The target is the F subunit of the vacuolar H+-transporting two-sector ATPase from Entomospira.

Target sequence: MQYYVIGGEDVVLGFHMAGVAGSAVHDEEEVKESFREALSRSDVSVILIEESMADLIRDDVDNYIFSHEFPLICEIPGTQGRDQSRPSLRDLAVRAMGVKI

Starting nanobody, numbered sequentially along the chain: QVQLVESGGGLVQAGGSLRLSCAASGSDFIILLTGWYRQAPGKQRELVATIALSGRTKYADSVKGRFTISRDNAKNTVYLQMNSLKPEDTAVYYCRHRVAVVGSVDSYWGQGTQVTVSS

Co-folded model of the target and the binder:
Amino acid sequence: MQYYVIGGEDVVLGFHMAGVAGSAVHDEEEVKESFREALSRSDVSVILIEESMADLIRDDVDNYIFSHEFPLICEIPGTQGRDQSRPSLRDLAVRAMGVKI
Amino acid sequence: QVQLVESGGGLVQAGGSLRLSCAASGSDFIILLTGWYRQAPGKQRELVATIALSGRTKYADSVKGRFTISRDNAKNTVYLQMNSLKPEDTAVYYCRHRVAVVGSVDSYWGQGTQVTVSS
């Protein structure tokens, strides 16, 4: 049971350095394909997807979250500034690895 | 461990309002998704509303426009504001927190709170 990250190269690299597998994506078609592939993996319990990438396939993500229990789709902030009311990218990486960084 | 405390249920006349609360306590957790579910007598439990980590919300068609899910991250509390209540909204309401853990996600359920809407 693992986390899987979908996002831009900087986000994916950051999670990869923390031991989390992922796919770097650049446009809507790549996001759809990566999302579909991640959903097909039986070892993935949580998909972490960068908000800007989720926006490219917004209906797919929102409908999936509401209609399916597994895997859980979690939208994450990018590497730029974030809303202080939400967990940081670093907090989520620590949770996925179970270590402090 | 995460502990959930639900409150806010009760008896209300049709057209009235109630606000349900689901407070999570414990240390070292991140709530990835919260859902409110309801179960009427003799029916299966159904998902009513969700709020994601991003703050994005989604609703069942039967409650859209009447119910609002919201979150106070500082208090680790999720609310369900129920307006324009109808007798068919009568059910036991459950909150469910899906919480990040090492390599996966755990699910925690509240004990349920009764909402009764009289005509």
């Amino acid at each position: 049971m693992q986390y899987y990250v979908i996002g831009g190269e900087d986000v994916v690299l950051g999670f990869h350095m923390a031991g989390v597998a992922g796919s770097a994506v650049h446009d809507e078609e790549e996001v759809k394909e990566s999302f579909r592939e991640a959903l097909s993996r039986s070892d993935v319990s949580v998909i972490l997807i960068e908000e800007s990438m989720a926006d490219l396939i917004r209906d797919d993500v929102d409908n999936y979250i509401f209609s399916h229990e597994f895997p859980l789709i979690c939208e994450i902030p990018g590497t730029q500034g974030r809303d202080q009311s939400r967990p940081s990218l670093r907090d989520l990486a620590v949770r996925a690895m179970g270590v402090k960084i | 461990q995460v502990q959930l405390v639900e409150s806010g249920g009760g008896l209300v006349q049709a057209g009235g309002s109630l606000r349900l609360s689901c407070a999570a306590s414990g240390s070292d957790f991140i709530i990835l998704l919260t859902g409110w579910y309801r179960q009427a007598p003799g029916k299966q439990r159904e998902l009513v509303a969700t709020i994601a980590l991003s703050g994005r919300t989604k609703y069942a068609d039967s409650v859209k426009g009447r119910f609002t899910i919201s979150r106070d991250n500082a208090k680790n509390t999720v609310y369900l504001q129920m307006n324009s209540l109808k007798p068919e909204d009568t059910a036991v309401y459950y909150c469910r927190h899906r919480v990040a853990v090492v390599g996966s996600v755990d699910s925690y359920w509240g004990q349920g709170t009764q909402v009764t809407v009289s005509s």

All structures and binding effects described here are predictions, and none comes from measurement.

With the starting nanobody as the template, L32E/K58R/V102S/S104F sends computed binding sharply down. The mutant has no reliable docked structure, so its contacts are unknown. In the template, L32 of CDR1 rests against target L72 and C74, a nonpolar site that probably suits glutamate poorly, although any of the four substitutions could contribute.

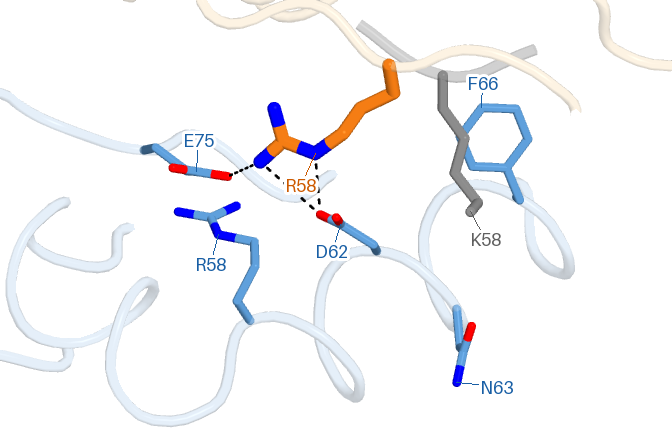
K58R near target R58, D62, N63 and F66, with the old side chain gray, the new one orange and target residues blue. Here and below, any dashes link polar atoms that lie close in one sampled model; some don't hold up in repeat predictions, and the text doesn't count them.

Computed binding also falls steeply for I30V/T50E/R96Q/G103P, which cannot be placed on the target with confidence. The substitutions shorten I30 beside target P87 and L92, put a charge where T50 meets target F66, and remove the charge that pairs R96 with target E69.

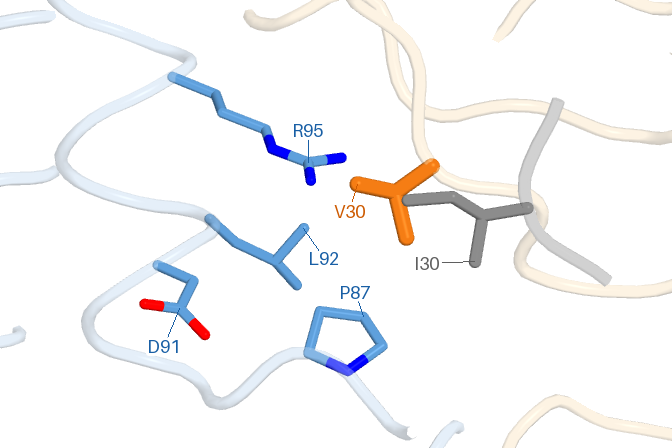
I30V with target P87, D91, L92 and R95.

The CDR3 mutant S104I/V105T takes computed binding down. Binder positions 101 and 104 both lose their backbone hydrogen bonds to target Y3. Valine 105 lay against target V46 and L72, whereas the more polar threonine only grazes the surface, suggesting a looser hold by this loop.

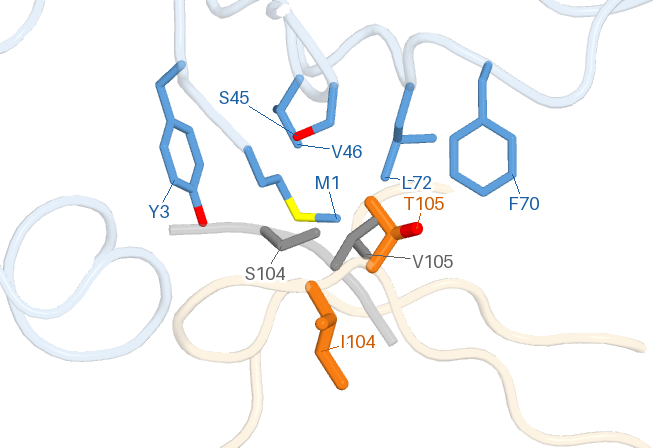
V105T and S104I with target M1, Y3, V46 and L72.

With I30Y/L53I/R56K/S104N, computed binding goes up, and this mutant becomes the template. In CDR1, Y30 keeps the isoleucine's contacts with target P87, D91, L92 and R95 and adds a hydrogen bond to the target S88 backbone. In CDR2, I53 retains only target C74, while K56 trades the arginine's salt bridges to target D55 and D62 for contact with E51 and E75. Binder S54 gains a hydrogen bond to target E51, and N104 preserves the backbone bond to target Y3. The gain cannot be assigned to one substitution.

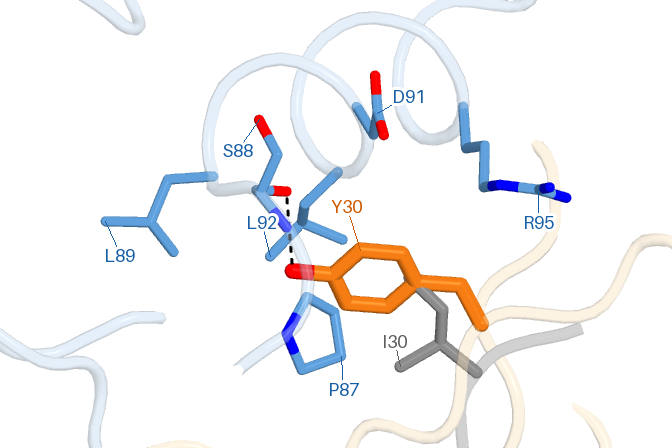
I30Y with target P87, S88, D91, L92 and R95.

L32G/A52T/G55S/V101L brings computed binding far down and leaves no dependable model of the complex. Binder A52 and G55 had little or no target contact, and V101 bonded through its backbone. Removing the L32 side chain from target L72, C74 and L92 is therefore a plausible cause, though it is not isolated.

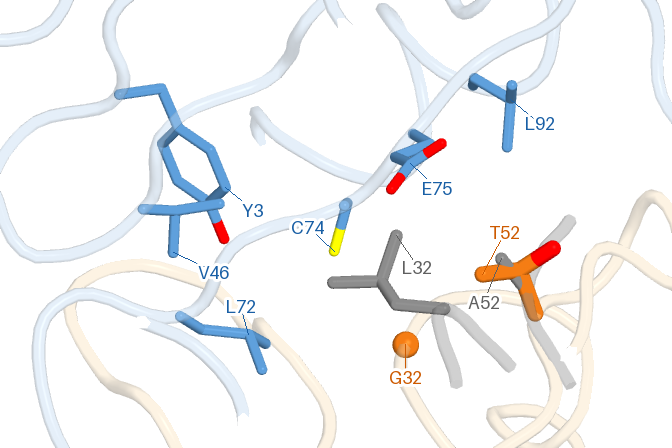
L32G and A52T with target L72, C74, E75 and L92.

For F29Y/G55E/K56L/K58T, computed binding drops a long way. Binder K58 formed salt bridges with target D62 and E75, but threonine reaches only F66. Both L56 and the unchanged S54 lose touch with target E51, while Y29 and E55 add no firm contact. Removing two lysines and adding a glutamate may make CDR2 a poorer match for this acidic surface.

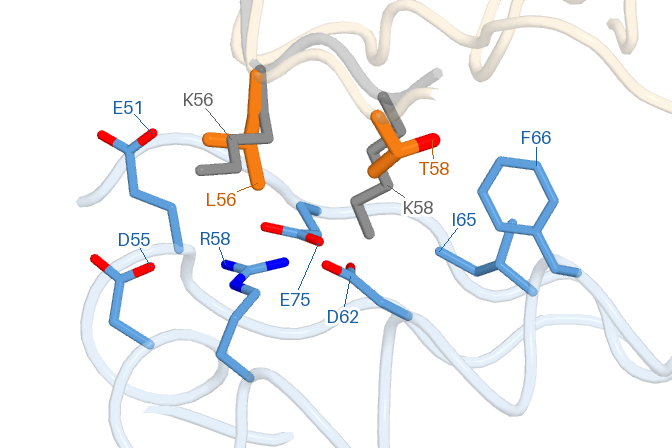
K58T and K56L with target E51, D55, D62, F66 and E75.

A large fall in computed binding follows L32F/R98N/V101G/N104P, and the nanobody shifts on the target. Of the leucine's three target partners, the bulkier F32 keeps only C74. In CDR3, N98 lacks the arginine's hydrogen bond to the target E69 backbone, and both backbone bonds to target Y3 disappear. Proline has no amide hydrogen to donate, which may matter at binder position 104.

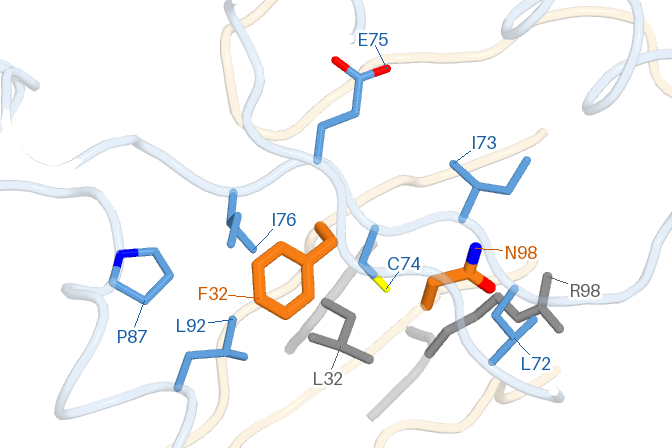
L32F and R98N with target L72, I73, C74 and L92.

Y30I/V102G drives computed binding well down, with no credible docking arrangement. It removes the binder tyrosine that bonded to target S88 and the valine that lay against target M97 and G98. Either loss could be responsible.

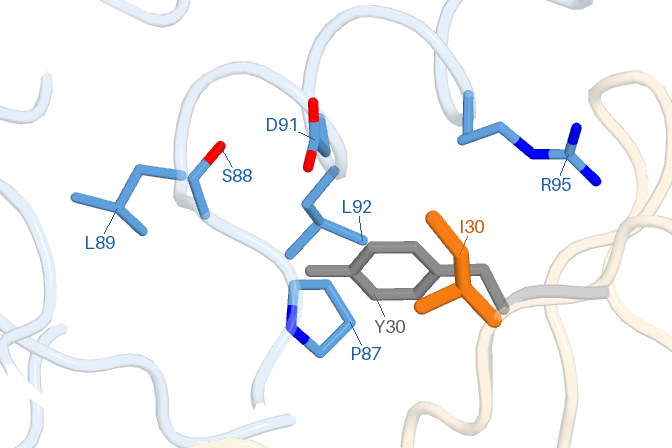
Y30I with target P87, S88, D91, L92 and R95.

Under Y30I/N104S, which restores two starting residues, computed binding again goes far down. Binder S104 keeps the backbone bond to target Y3, but I30 touches only target L92 and R95. CDR2 also loses the S54 contacts with target E51 and the K56 contact with target E75. The clearer local loss is at position 30, which suggests that the tyrosine matters in this template.

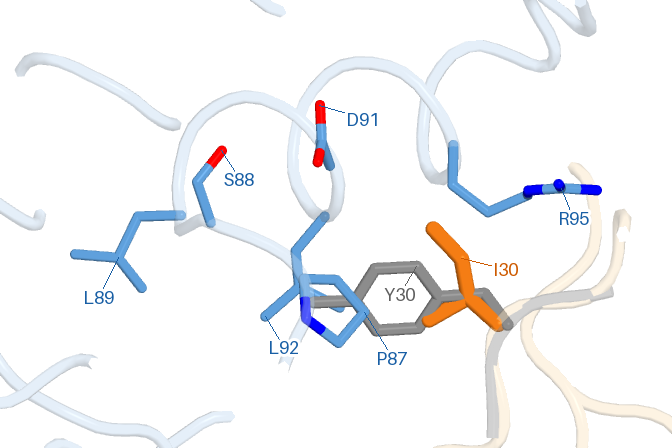
Y30I beside target P87, S88, L92 and R95.

Computed binding goes down with D28T/Y30F/I53V/S54T. Binder T28 gives up the salt bridge to target R95, and F30, lacking a hydroxyl, makes no bond to target S88. The shorter V53 only brushes target C74. T54 stays against target I76 and P77 but loses the serine's hydrogen bonds to E51 and E75, and a new salt bridge from binder K56 to target E51 evidently does not compensate.

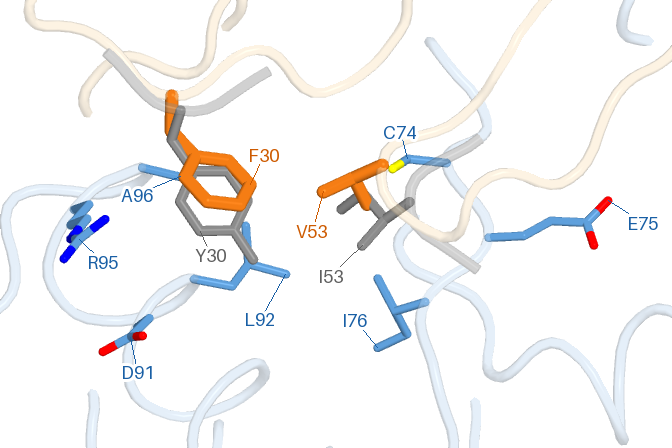
Y30F and I53V with target C74, E75, L92 and R95.

K58A/V102G likewise moves computed binding down. Binder A58 touches target F66 but cannot bond to D62 or E75, and G102 scarcely meets target G98. The neighboring V101 and G103 lose backbone bonds to target Y3, Q2 and S45, perhaps because a second consecutive glycine makes CDR3 too flexible.

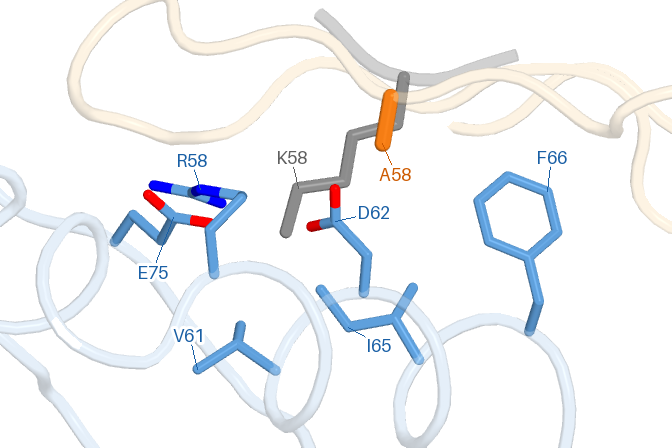
K58A with target D62, I65, F66 and E75.

For Y30L/R98F/V102G/N104D, computed binding is down. Binder L30 keeps most of the tyrosine's packing without its hydrogen bond, and F98 stays on target L72 without bonding to E69. D104 loses the backbone bond to target Y3. The unchanged L32 also comes away from target L72, C74 and L92, so the disruption extends beyond the substituted sites.

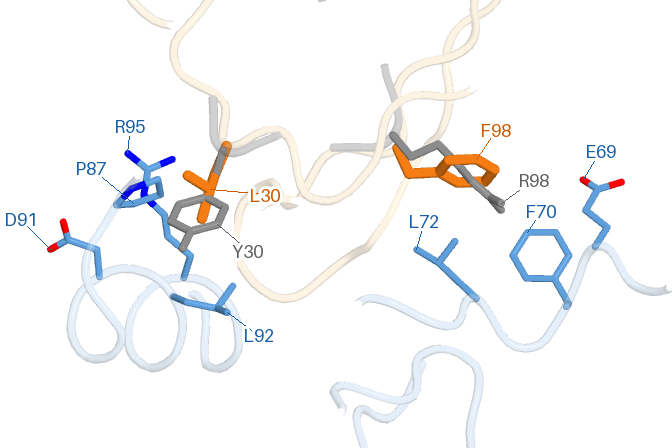
Y30L and R98F with target E69, L72, P87, L92 and R95.

K58S/V102P moves computed binding up and is carried forward as the template. Binder S58 gives up the lysine's salt bridges but hydrogen-bonds to target D62, as neither alanine nor threonine did. It remains against target F66 and no longer holds a positive charge near target R58. Binder P102 keeps contact with target G98 and may stiffen CDR3 where glycine loosened it. The two effects are not separated.

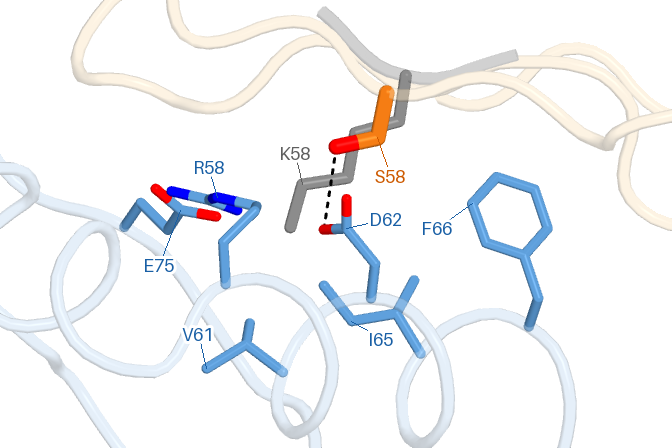
K58S with target R58, D62, F66 and E75.

The CDR1 mutant L32F/L33Y sends computed binding steeply down, and its position on the target is unresolved. Both binder leucines lay against target L72, with L32 also reaching Y3, C74 and L92. Two aromatic rings may be too bulky here, consistent with the earlier mutant containing L32F.

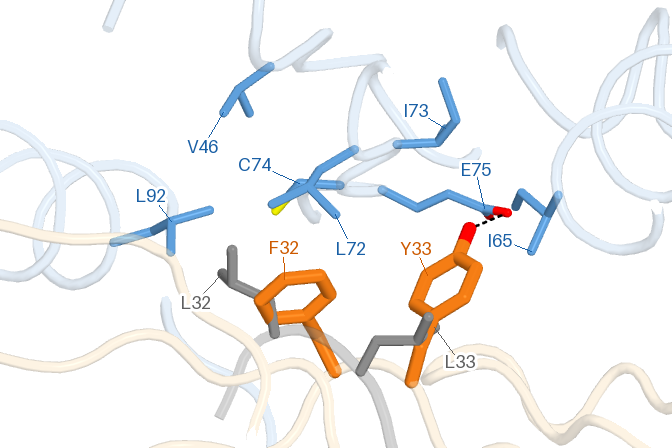
L32F and L33Y with target I65, L72, C74 and L92.

Computed binding goes up with D28T/A52H, which becomes the template. Alanine 52 in CDR2 touched target E75, while histidine spans C74 and E75 and hydrogen-bonds to the E75 backbone. Binder T28 again forfeits the salt bridge to target R95, but the adjacent F29 now settles against target S85, R86 and P87. Either set of new contacts could account for the gain.

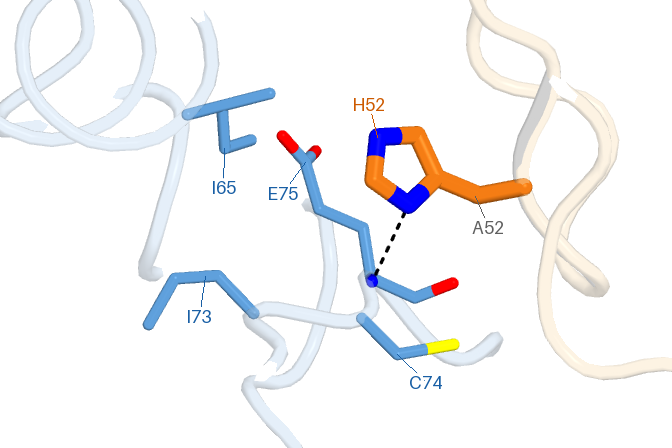
A52H with target I65, I73, C74 and E75.

With R96N/G103E, computed binding goes sharply down. Binder N96 loses the salt bridge to target E69. E103 keeps the glycine's backbone bond to target A96 but not those to Q2 and S45, suggesting little tolerance for a side chain here. Binder F29 also leaves target residues 85–87.

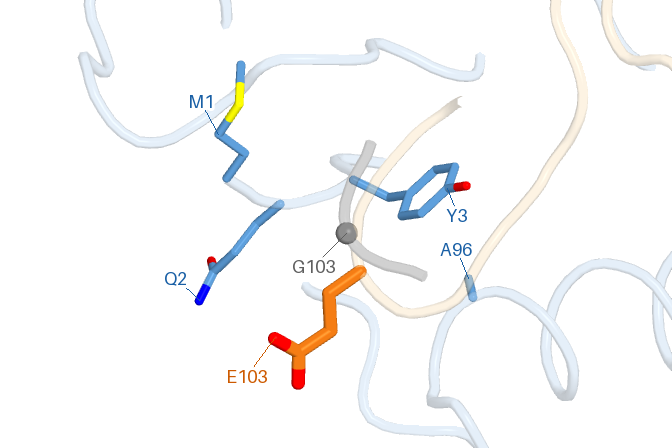
G103E with target M1, Q2, Y3 and A96.

The best design overall carries D28T/I30Y/A52H/L53I/R56K/K58S/V102P/S104N. Its computed binding is far above that of the starting nanobody, and its interface is modelled with confidence.

Final sequence: QVQLVESGGGLVQAGGSLRLSCAASGSTFYILLTGWYRQAPGKQRELVATIHISGKTSYADSVKGRFTISRDNAKNTVYLQMNSLKPEDTAVYYCRHRVAVPGNVDSYWGQGTQVTVSS

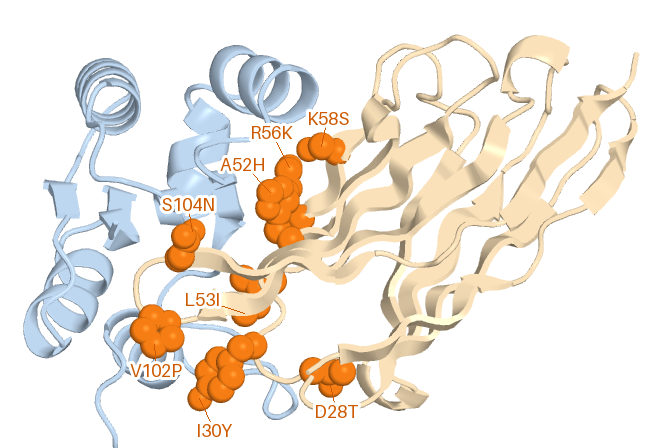
The final complex, with the target pale blue, the binder pale orange and side chains that differ from the start as orange spheres.

The predictions favor a binder that covers the target's nonpolar L72, C74 and L92 with leucines at positions 32 and 33, and sets aromatic F29 and Y30 around target P87. In CDR2, they favor hydrogen-bonding side chains: H52 at the target E75 backbone, S54 at target E51 and E75, and a short S58 at target D62. Alongside these, binder I53 meets target I76 and P87, and K56 pairs with target D55. In CDR3, they favor R96 opposite target E69, R98 and V105 against target L72, and proline followed by glycine at 102 and 103, in a loop whose backbone bonds to target Q2, Y3, S45, R95 and A96.

The substitutions to avoid, with the caveat that each is seen only in combination, are glutamate, glycine or phenylalanine at binder position 32, replacement of Y30 or G103, glycine at 102, and loss of the positive charge at 96.